User: How does a nanobody grip a mostly helical surface where oily side chains lie among charges of both signs? The target is a DUF721 domain-containing protein from Gammaproteobacteria, possibly just one domain of it.

Target sequence: MSNNKPKSLSELLSSPKSQIGQLAARARAKVALTDHIRKGLAPDLAAELINCTLQDDGTLVIRASSPEWATRLRFDSERLLELGRQRHPGATQVKVKVAHPGY

Starting nanobody: QVQLVESGGGLVQTGDSLRLSCAASGRTFSNYIVGWFRQAPGKERELVAAINRSGSLTYYADFAKGRFTISRDNAKNMLYLRMSSLKPEDTAVYYCAALDGRRYSIFTGRPDYWGQGTQVTVSS

This is the structural model for those sequences.
């Protein structure tokens, strides 16, 4: 048999369904993480938490609606990390930022 | 459950300093956000200062900034409030308070546990 297989390994790895599936999974994970963390916070803090992502280095990034709410969320960083670790035990630290237009 | 007992209140003169202590007993003190509230006669209870679980971040009401210092010692299960430059308007019952932050933030004024309070009276 030649090295030429039905649907090469390169073809399978670059399949649009595989890349689209990966993108969809990342979007679902971001929504699920954000929802999980919001549910564990006091309602006033949760309302001003825009989204959460986990970076590859283990940093949980929390995006707040304003500088004032970023300050208040930082006060609860220990709780935020605890909540993030419930879904992602590898989370090591929290950084709180203000959400920018388009995020 | 957590039990909180304040001490260190008393009668002092304008300009004096006073240190309040709060001894916590029961489950792990370090799991709680803690703070001091005060209530003058006929007034609502108000937040004076708060400190996060590790002690790395503090908050002060405007009237307390520059005059009061909150601190905690998790090894001893103690919360402190050092008050300086005391004024007659600081006259109140001072309460130690704790919450885990799941239902309310300390900024909304709804702690889960309260001490019985210690009276501070500042004479002119």
């Amino acid at each position: 048999m030649s090295n030429n297989k039905p649907k090469s390994l390169s073809e399978l790895l670059s399949s649009p369904k595989s890349q689209i599936g990966q993108l969809a999974a990342r979007a679902r994970a971001k929504v699920a993480l954000t929802d999980h963390i919001r549910k564990g916070l006091a309602p006033d803090l949760a309302a001003e938490l825009i989204n959460c992502t986990l970076q590859d280095d283990g940093t949980l990034v929390i995006r707040a609606s304003s500088p004032e709410w970023a300050t208040r969320l930082r006060f609860d960083s220990e709780r935020l990390l605890e909540l993030g670790r419930q879904r992602h035990p590898g989370a090591t630290q929290v950084k709180v930022k203000v959400a920018h237009p388009g995020y | 459950q957590v039990q909180l007992v304040e001490s260190g209140g008393g009668l002092v003169q304008t300009g004096d300093s006073l240190r309040l202590s709060c001894a916590a007993s029961g489950r792990t003190f370090s799991n709680y956000i803690v703070g001091w509230f005060r209530q003058a006669p006929g007034k609502e209870r108000e937040l004076v200062a708060a400190i996060n679980r590790s002690g790395s971040l503090t908050y002060y009401a405007d009237f307390a900034k520059g005059r009061f210092t909150i601190s905690r010692d998790n090894a001893k299960n103690m919360l402190y409030l050092r008050m300086s430059s005391l004024k007659p308007e600081d006259t109140a019952v001072y309460y130690c308070a704790a919450l885990d932050g799941r239902r309310y933030s300390i900024f909304t004024g709804r702690p889960d546990y309260w001490g019985q309070g210690t009276q501070v009276t500042v004479s002119s």

Expert: It has to cover the oily parts without stranding the charges. Here the target presents Leu45 and Phe75 among acidic Asp44, Asp76 and Glu78 and basic Arg72, Arg74 and Arg79. Every structure and change in binding described here is predicted, not measured. Numbering is sequential along each chain, with no antibody scheme. Substitutions are always in the binder, and each step is compared with the reference, the best design so far.

User: What happens with I33H and R53Y together?

Expert: The pair is disfavored by the calculation. In the starting binder, Ile33 of CDR1 rests against the target's Phe75, while Arg53 of CDR2 lies along Glu78 and makes a backbone hydrogen bond to it. The variant cannot be placed reliably, so the cause is unclear.

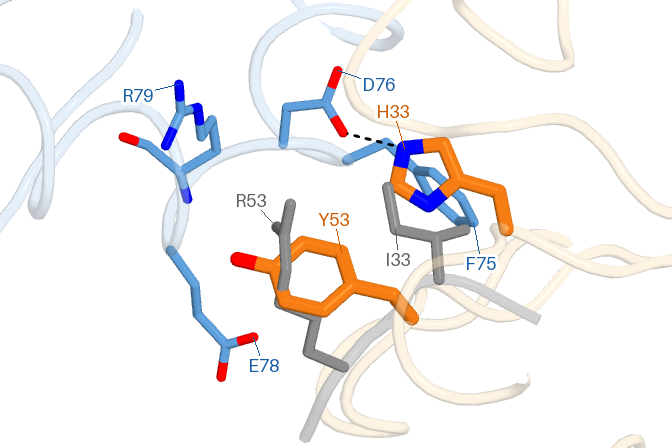
Positions of I33H and R53Y near target Phe75, Asp76, Glu78 and Arg79, with old side chains gray, new ones orange and target residues blue. Only one of the repeated predictions is pictured each time, with dashes for its possible hydrogen bonds; the text counts only contacts that most of the models share.

User: And R103E with S105H, in CDR3?

Expert: That gives a poorer predicted binder. The binder's Arg103 only grazes target Ala42, and Ser105 sits against target Leu45. The substitutions reverse a charge and enlarge a small residue, but no dependable binding arrangement emerges to show which matters.

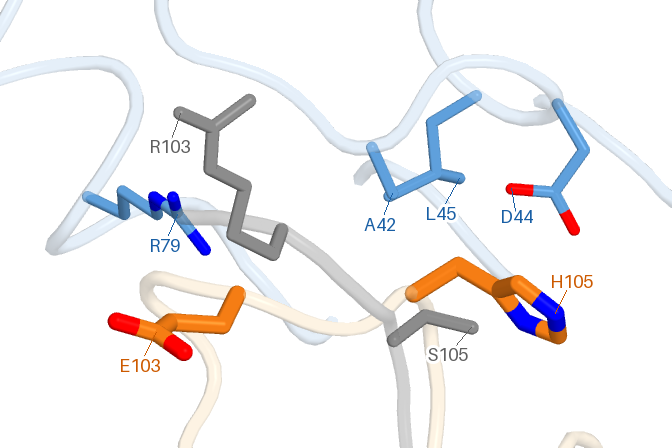
R103E and S105H with target Ala42, Asp44, Leu45 and Arg79.

User: What about S105D?

Expert: The calculation favors it, and it becomes the reference. Asp105 keeps serine's contact with target Leu45 and adds a salt bridge to Arg72. A short acidic side chain seems to suit this spot, reaching the positive charge while still fitting beside the leucine. Elsewhere, binder Ile33 now meets Asp76, and binder Arg53 comes against Arg79 despite their like charges.

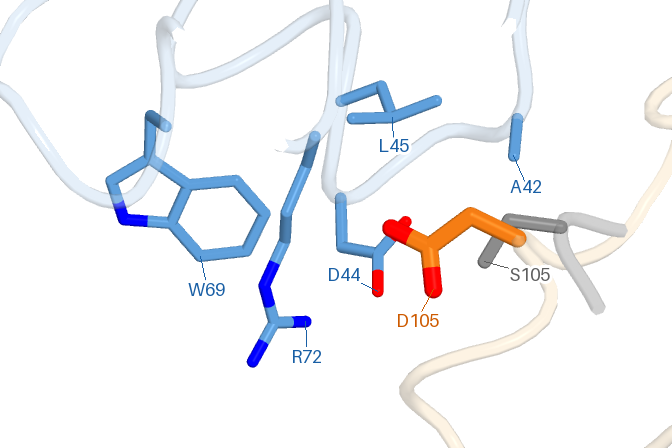
S105D among target Ala42, Asp44, Leu45, Trp69 and Arg72.

User: How does I106Y fare?

Expert: It is strongly disfavored by the calculation. The binder's Ile106 makes a nonpolar contact with target Phe75. Tyrosine's longer, rigid side chain may not fit that space, although the variant's placement is too uncertain to confirm a clash.

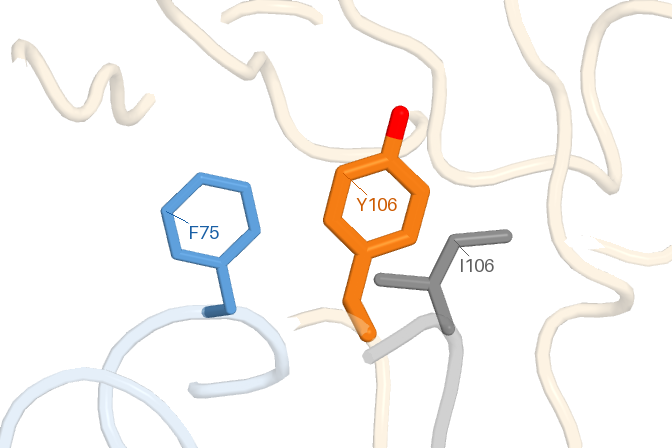
I106Y and the target's Phe75.

User: Suppose Y104N and T108S go in together.

Expert: The result is a better predicted binder, and both are carried forward. Binder position 104 brushes target Ala42 before and after. Thr108 lightly touches target Asp44 and Arg72, whereas Ser108 touches only Arg72. A salt bridge appears between binder Arg110 and target Asp44. Smaller side chains may let CDR3 settle into that pairing, but neither substitution can be credited separately.

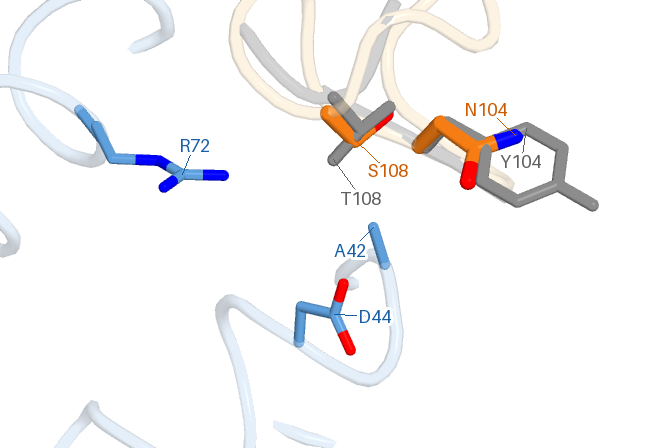
Y104N and T108S near target Ala42, Asp44 and Arg72.

User: What does L57M do in CDR2?

Expert: Predicted binding is essentially unchanged, so the reference keeps leucine. Both side chains lie against the target's Arg74 and Phe75. They are hydrophobic and similar in size, which plausibly makes them interchangeable here.

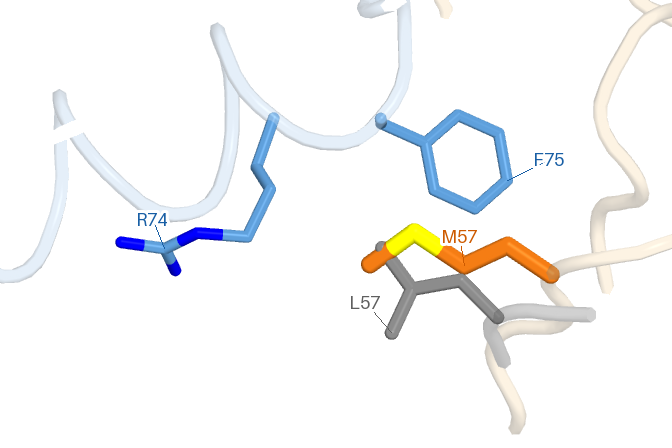
L57M beside target Arg74 and Phe75.

User: And G101E, in CDR3?

Expert: This is a much poorer predicted binder. The binder's Gly101 sits at the edge of contact with target Ala42, Asp76 and Arg79. Glutamate could in principle pair with the arginine, but the calculation finds no convincing complex. There may be little room for a side chain, or the loop may need glycine's backbone freedom.

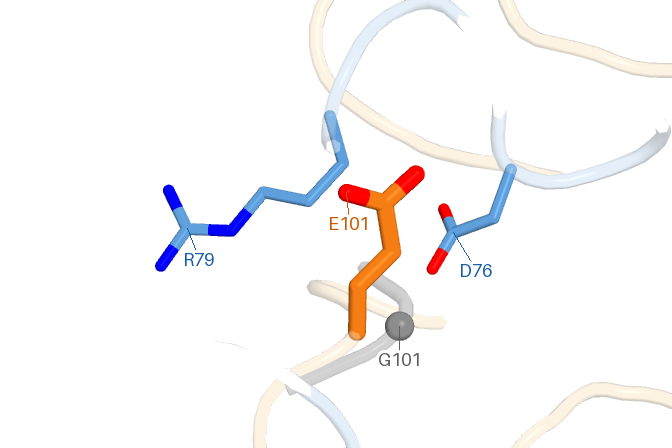
G101E with target Asp76 and Arg79.

User: What comes of S108P?

Expert: The calculation strongly disfavors it. Binder Ser108 only skims target Arg72, so there is little direct contact to lose, yet the variant has no trustworthy placement. Proline restricts the backbone and removes an amide hydrogen, which could distort CDR3.

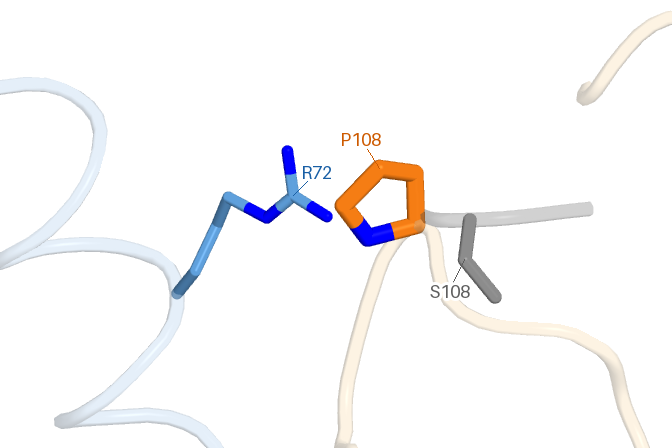
S108P near target Arg72, with the variant laid onto the earlier design's pose.

User: How about S54T with F107L?

Expert: Together they make a far poorer predicted binder. In the reference, binder Ser54 hydrogen-bonds to target Glu78, and binder Phe107 lies against Arg72 and Phe75. Threonine adds a methyl beside the hydroxyl, while leucine gives up a flat ring. Either could disturb the fit, and the modelled complex is too uncertain to separate them.

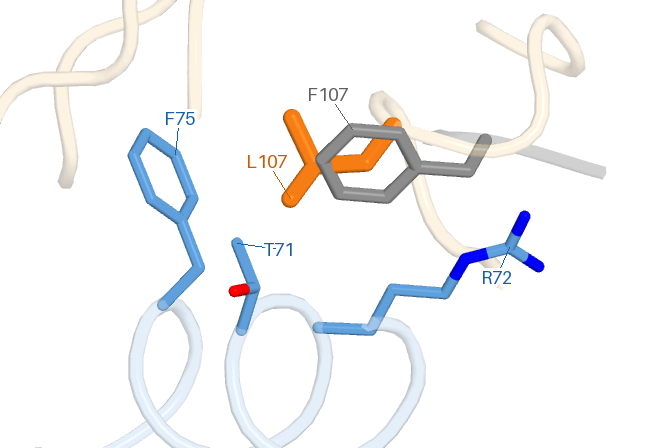
F107L with target Thr71, Arg72 and Phe75.

User: What if L57M is paired with P111A?

Expert: This pair is favored by the calculation and joins the reference. Met57 keeps leucine's contacts with target Arg74 and Phe75, position 111 has no consistent target contact either way, and binder Tyr59 loses its contact with Phe75. None of that explains the gain. Since L57M alone is neutral, P111A probably contributes, alone or with methionine, perhaps by relaxing the base of CDR3.

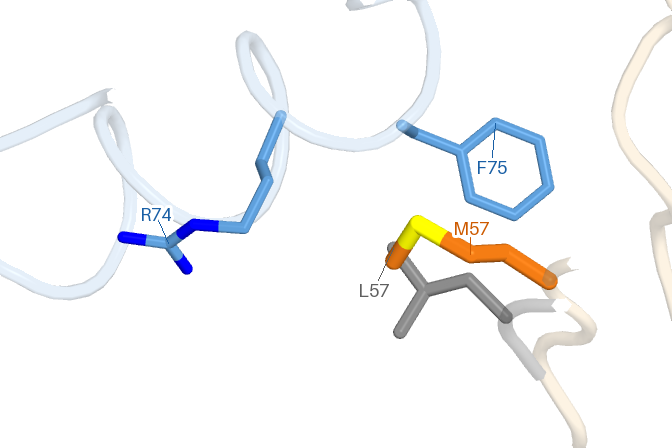
L57M against target Arg74 and Phe75.

User: What is the effect of I51T and R103N?

Expert: The calculation sees little difference, and neither is kept. Binder position 51 stays marginally in touch with target Phe75, and position 103 with Ala42 and Pro43. Such peripheral positions appear to tolerate these smaller polar residues.

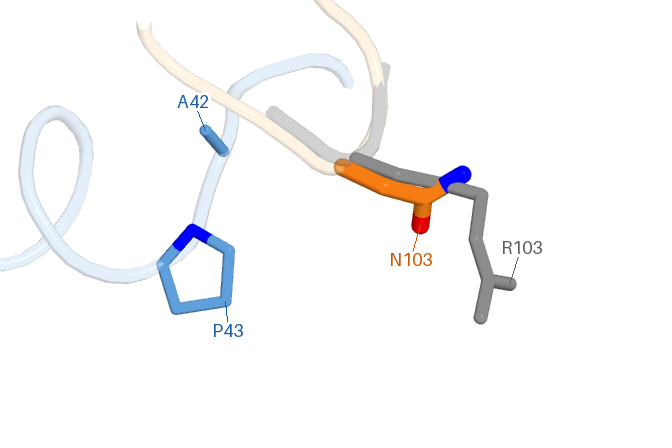
R103N near target Ala42 and Pro43.

User: And F107I by itself?

Expert: It is heavily disfavored by the calculation. Ile107 still touches target Arg72 and Phe75, and binder Ser108 gains a hydrogen bond to Arg72, but binder Ser54 loses its backbone hydrogen bond to Glu78. Being hydrophobic is apparently not enough. A broad aromatic face probably fits against the arginine and phenylalanine better than a branched chain, which is also consistent with the step containing F107L.

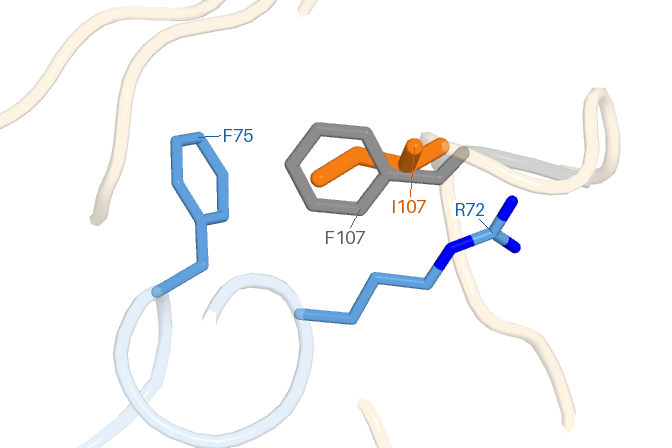
F107I against target Arg72 and Phe75.

User: Where do N52K and D105Y lead?

Expert: To a poorer predicted binder. Lys52 retains asparagine's contact with target Phe75 and adds a salt bridge to Asp76. Tyr105, however, gives up Leu45 and the Arg72 salt bridge, merely brushing Ala42. The nanobody shifts: its Tyr59 meets target Glu68, Thr71 and Arg72, while its Ile33 and Arg53 lose Asp76. The new contacts seemingly fail to repay those lost.

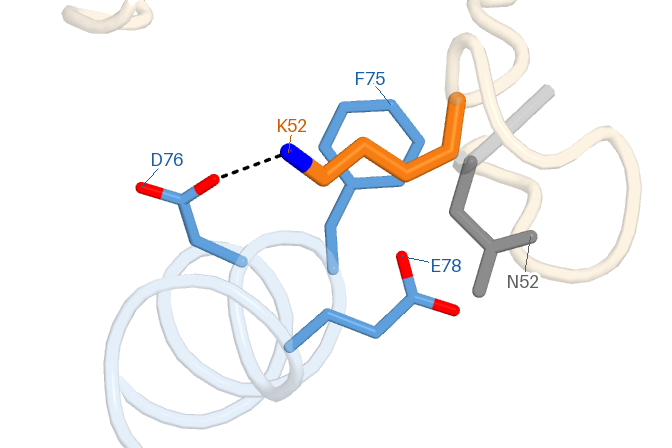
N52K with target Phe75, Asp76 and Glu78.

User: What about A50I and D105W?

Expert: The calculation disfavors them by a wide margin. Ile50 touches target Phe75 as alanine does, and Trp105 lies against Leu45 and Arg72 but cannot form the salt bridge. Binder Tyr59 regains Phe75, while Arg53 leaves target Arg79 and Ser54 loses its backbone hydrogen bond to Glu78. Added bulk at either position may push CDR2 out of register.

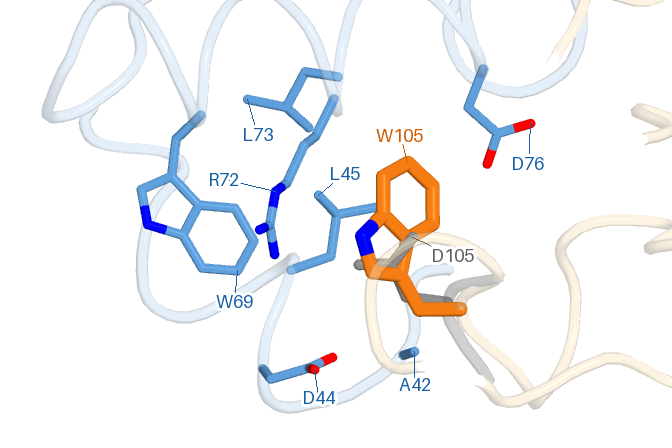
D105W among target Ala42, Asp44, Leu45, Trp69, Arg72 and Asp76.

User: And G101V with D105N?

Expert: That variant is a much poorer predicted binder. In the reference, Gly101 makes a backbone-to-backbone hydrogen bond with target Ala42, whereas Val101 presses against Asp76 and Arg79 instead. Asn105 keeps Leu45 but trades the Arg72 salt bridge for a hydrogen bond to Asp44. Binder Arg53 moves from target Asp76 and Arg79 to salt bridges with Glu78 and Glu82. Crowding at 101 and lost charge at 105 both fit the other steps, though their shares are unknown.

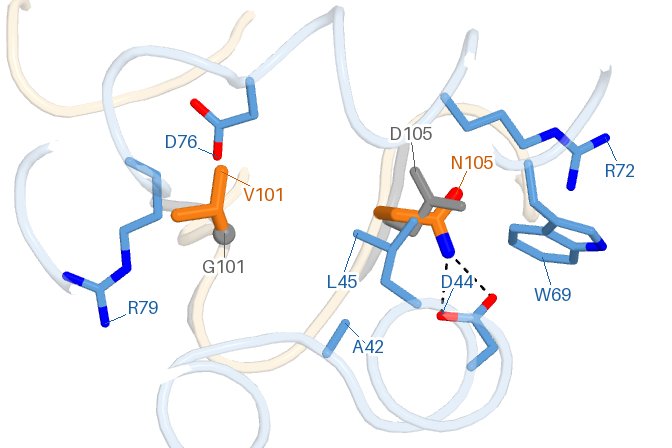
G101V and D105N with target Ala42, Asp44, Leu45, Arg72, Asp76 and Arg79.

User: How do S54R and D100Q turn out?

Expert: They are strongly disfavored by the calculation. Arg54 forms a salt bridge with target Glu78, replacing serine's side-chain and backbone hydrogen bonds. Gln100 loses aspartate's faint contact with target Arg79. Binder Arg53 also leaves Arg79, and Gly101 loses its bond to Ala42. One plausible reading is that a long side chain gains a charge pair at the cost of close fit, but D100Q may contribute too.

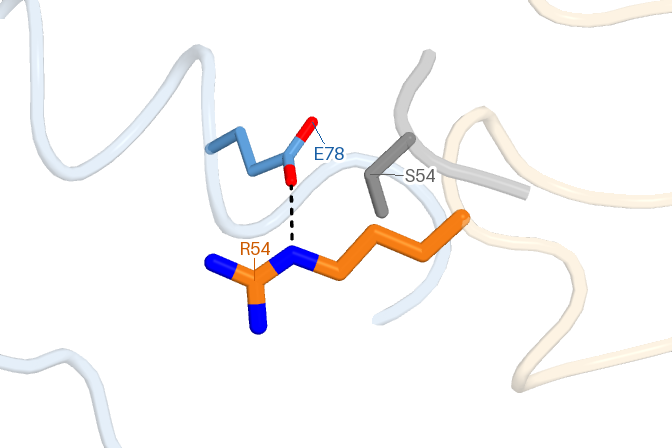
S54R beside the target's Glu78.

User: What does I33H do alone?

Expert: It yields a far poorer predicted binder. His33 keeps isoleucine's contacts with target Phe75 and Asp76 and adds a hydrogen bond to Asp76, while binder Asn52 gains one to the Phe75 backbone. Yet binder Arg53 parts from Arg79, and Ser54 loses its backbone bond to Glu78. A polar ring probably complements Phe75 less well than isoleucine and unsettles neighboring CDR2.

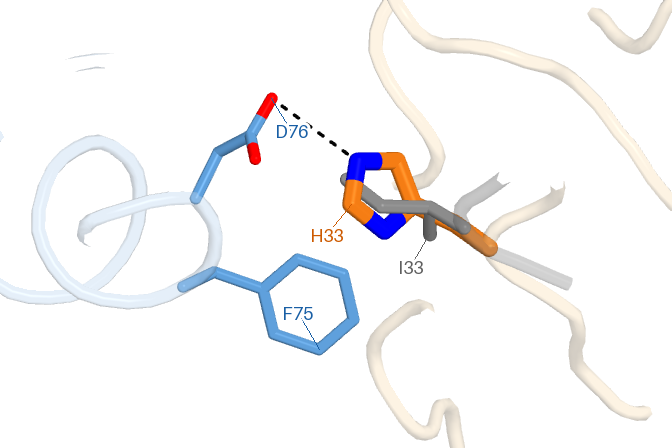
I33H against target Phe75 and Asp76.

User: And R53Y with R103L?

Expert: The calculation strongly disfavors the combination and cannot settle on a complex. In the reference, binder Arg53 forms a salt bridge with target Asp76, makes a backbone hydrogen bond to Glu78 and lies against Arg79, while Arg103 just grazes Ala42 and Pro43. Losing Arg53 is the likelier cause, since position 103 tolerates asparagine, but R53Y never appears alone.

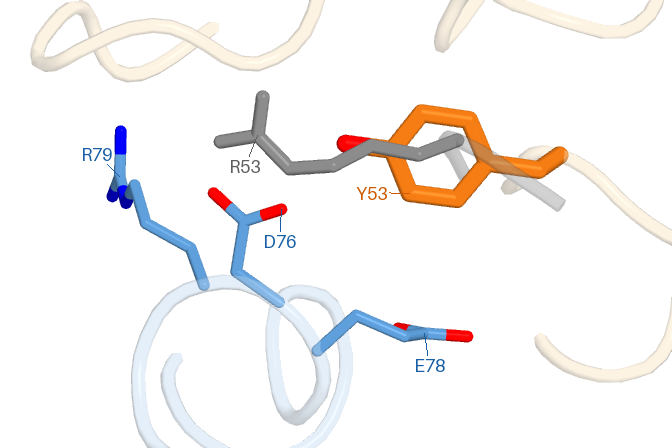
R53Y with target Asp76, Glu78 and Arg79.

User: Which design comes out best overall?

Expert: The one carrying L57M, Y104N, S105D, T108S and P111A. It is a far better predicted binder than the start, with moderate confidence in its modelled interface.

Final nanobody: QVQLVESGGGLVQTGDSLRLSCAASGRTFSNYIVGWFRQAPGKERELVAAINRSGSMTYYADFAKGRFTISRDNAKNMLYLRMSSLKPEDTAVYYCAALDGRRNDIFSGRADYWGQGTQVTVSS

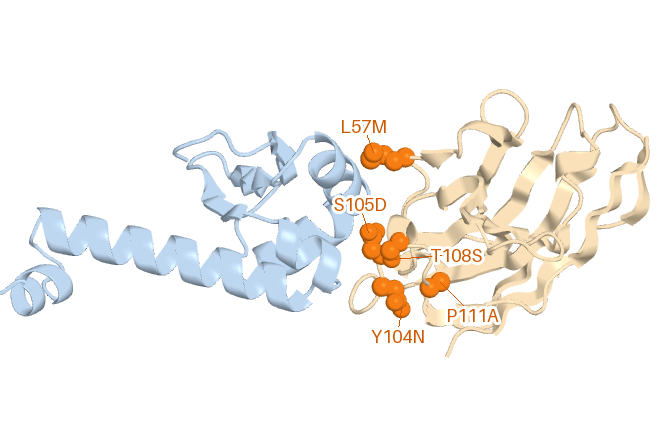
The whole final complex, with the target pale blue, the binder pale orange and side chains that differ from the start as orange spheres.

User: So what does this target want from a binder?

Expert: The predictions favor a close-fitting cradle around the target's Phe75, formed by the binder's aliphatic Ile33, small Ala50, Asn52, methionine or leucine at 57, and aromatic Phe107, with isoleucine kept at 106. Around it, they favor short, acidic Asp105 for target Arg72 and Leu45, basic Arg110 for Asp44, basic Arg53 for Asp76, and small, hydrogen-bonding Ser54 for Glu78. Gly101 allows a backbone bond to target Ala42. Peripheral binder positions 51 and 103 have some latitude.

The predictions argue against side chains at 101, proline at 108, histidine at 33, tyrosine at 106 and loss of the ring at 107. Bulky or neutral replacements for Asp105 also fare poorly, though always alongside another substitution. Above all, they favor new hydrogen bonds and salt bridges only where the existing fit survives.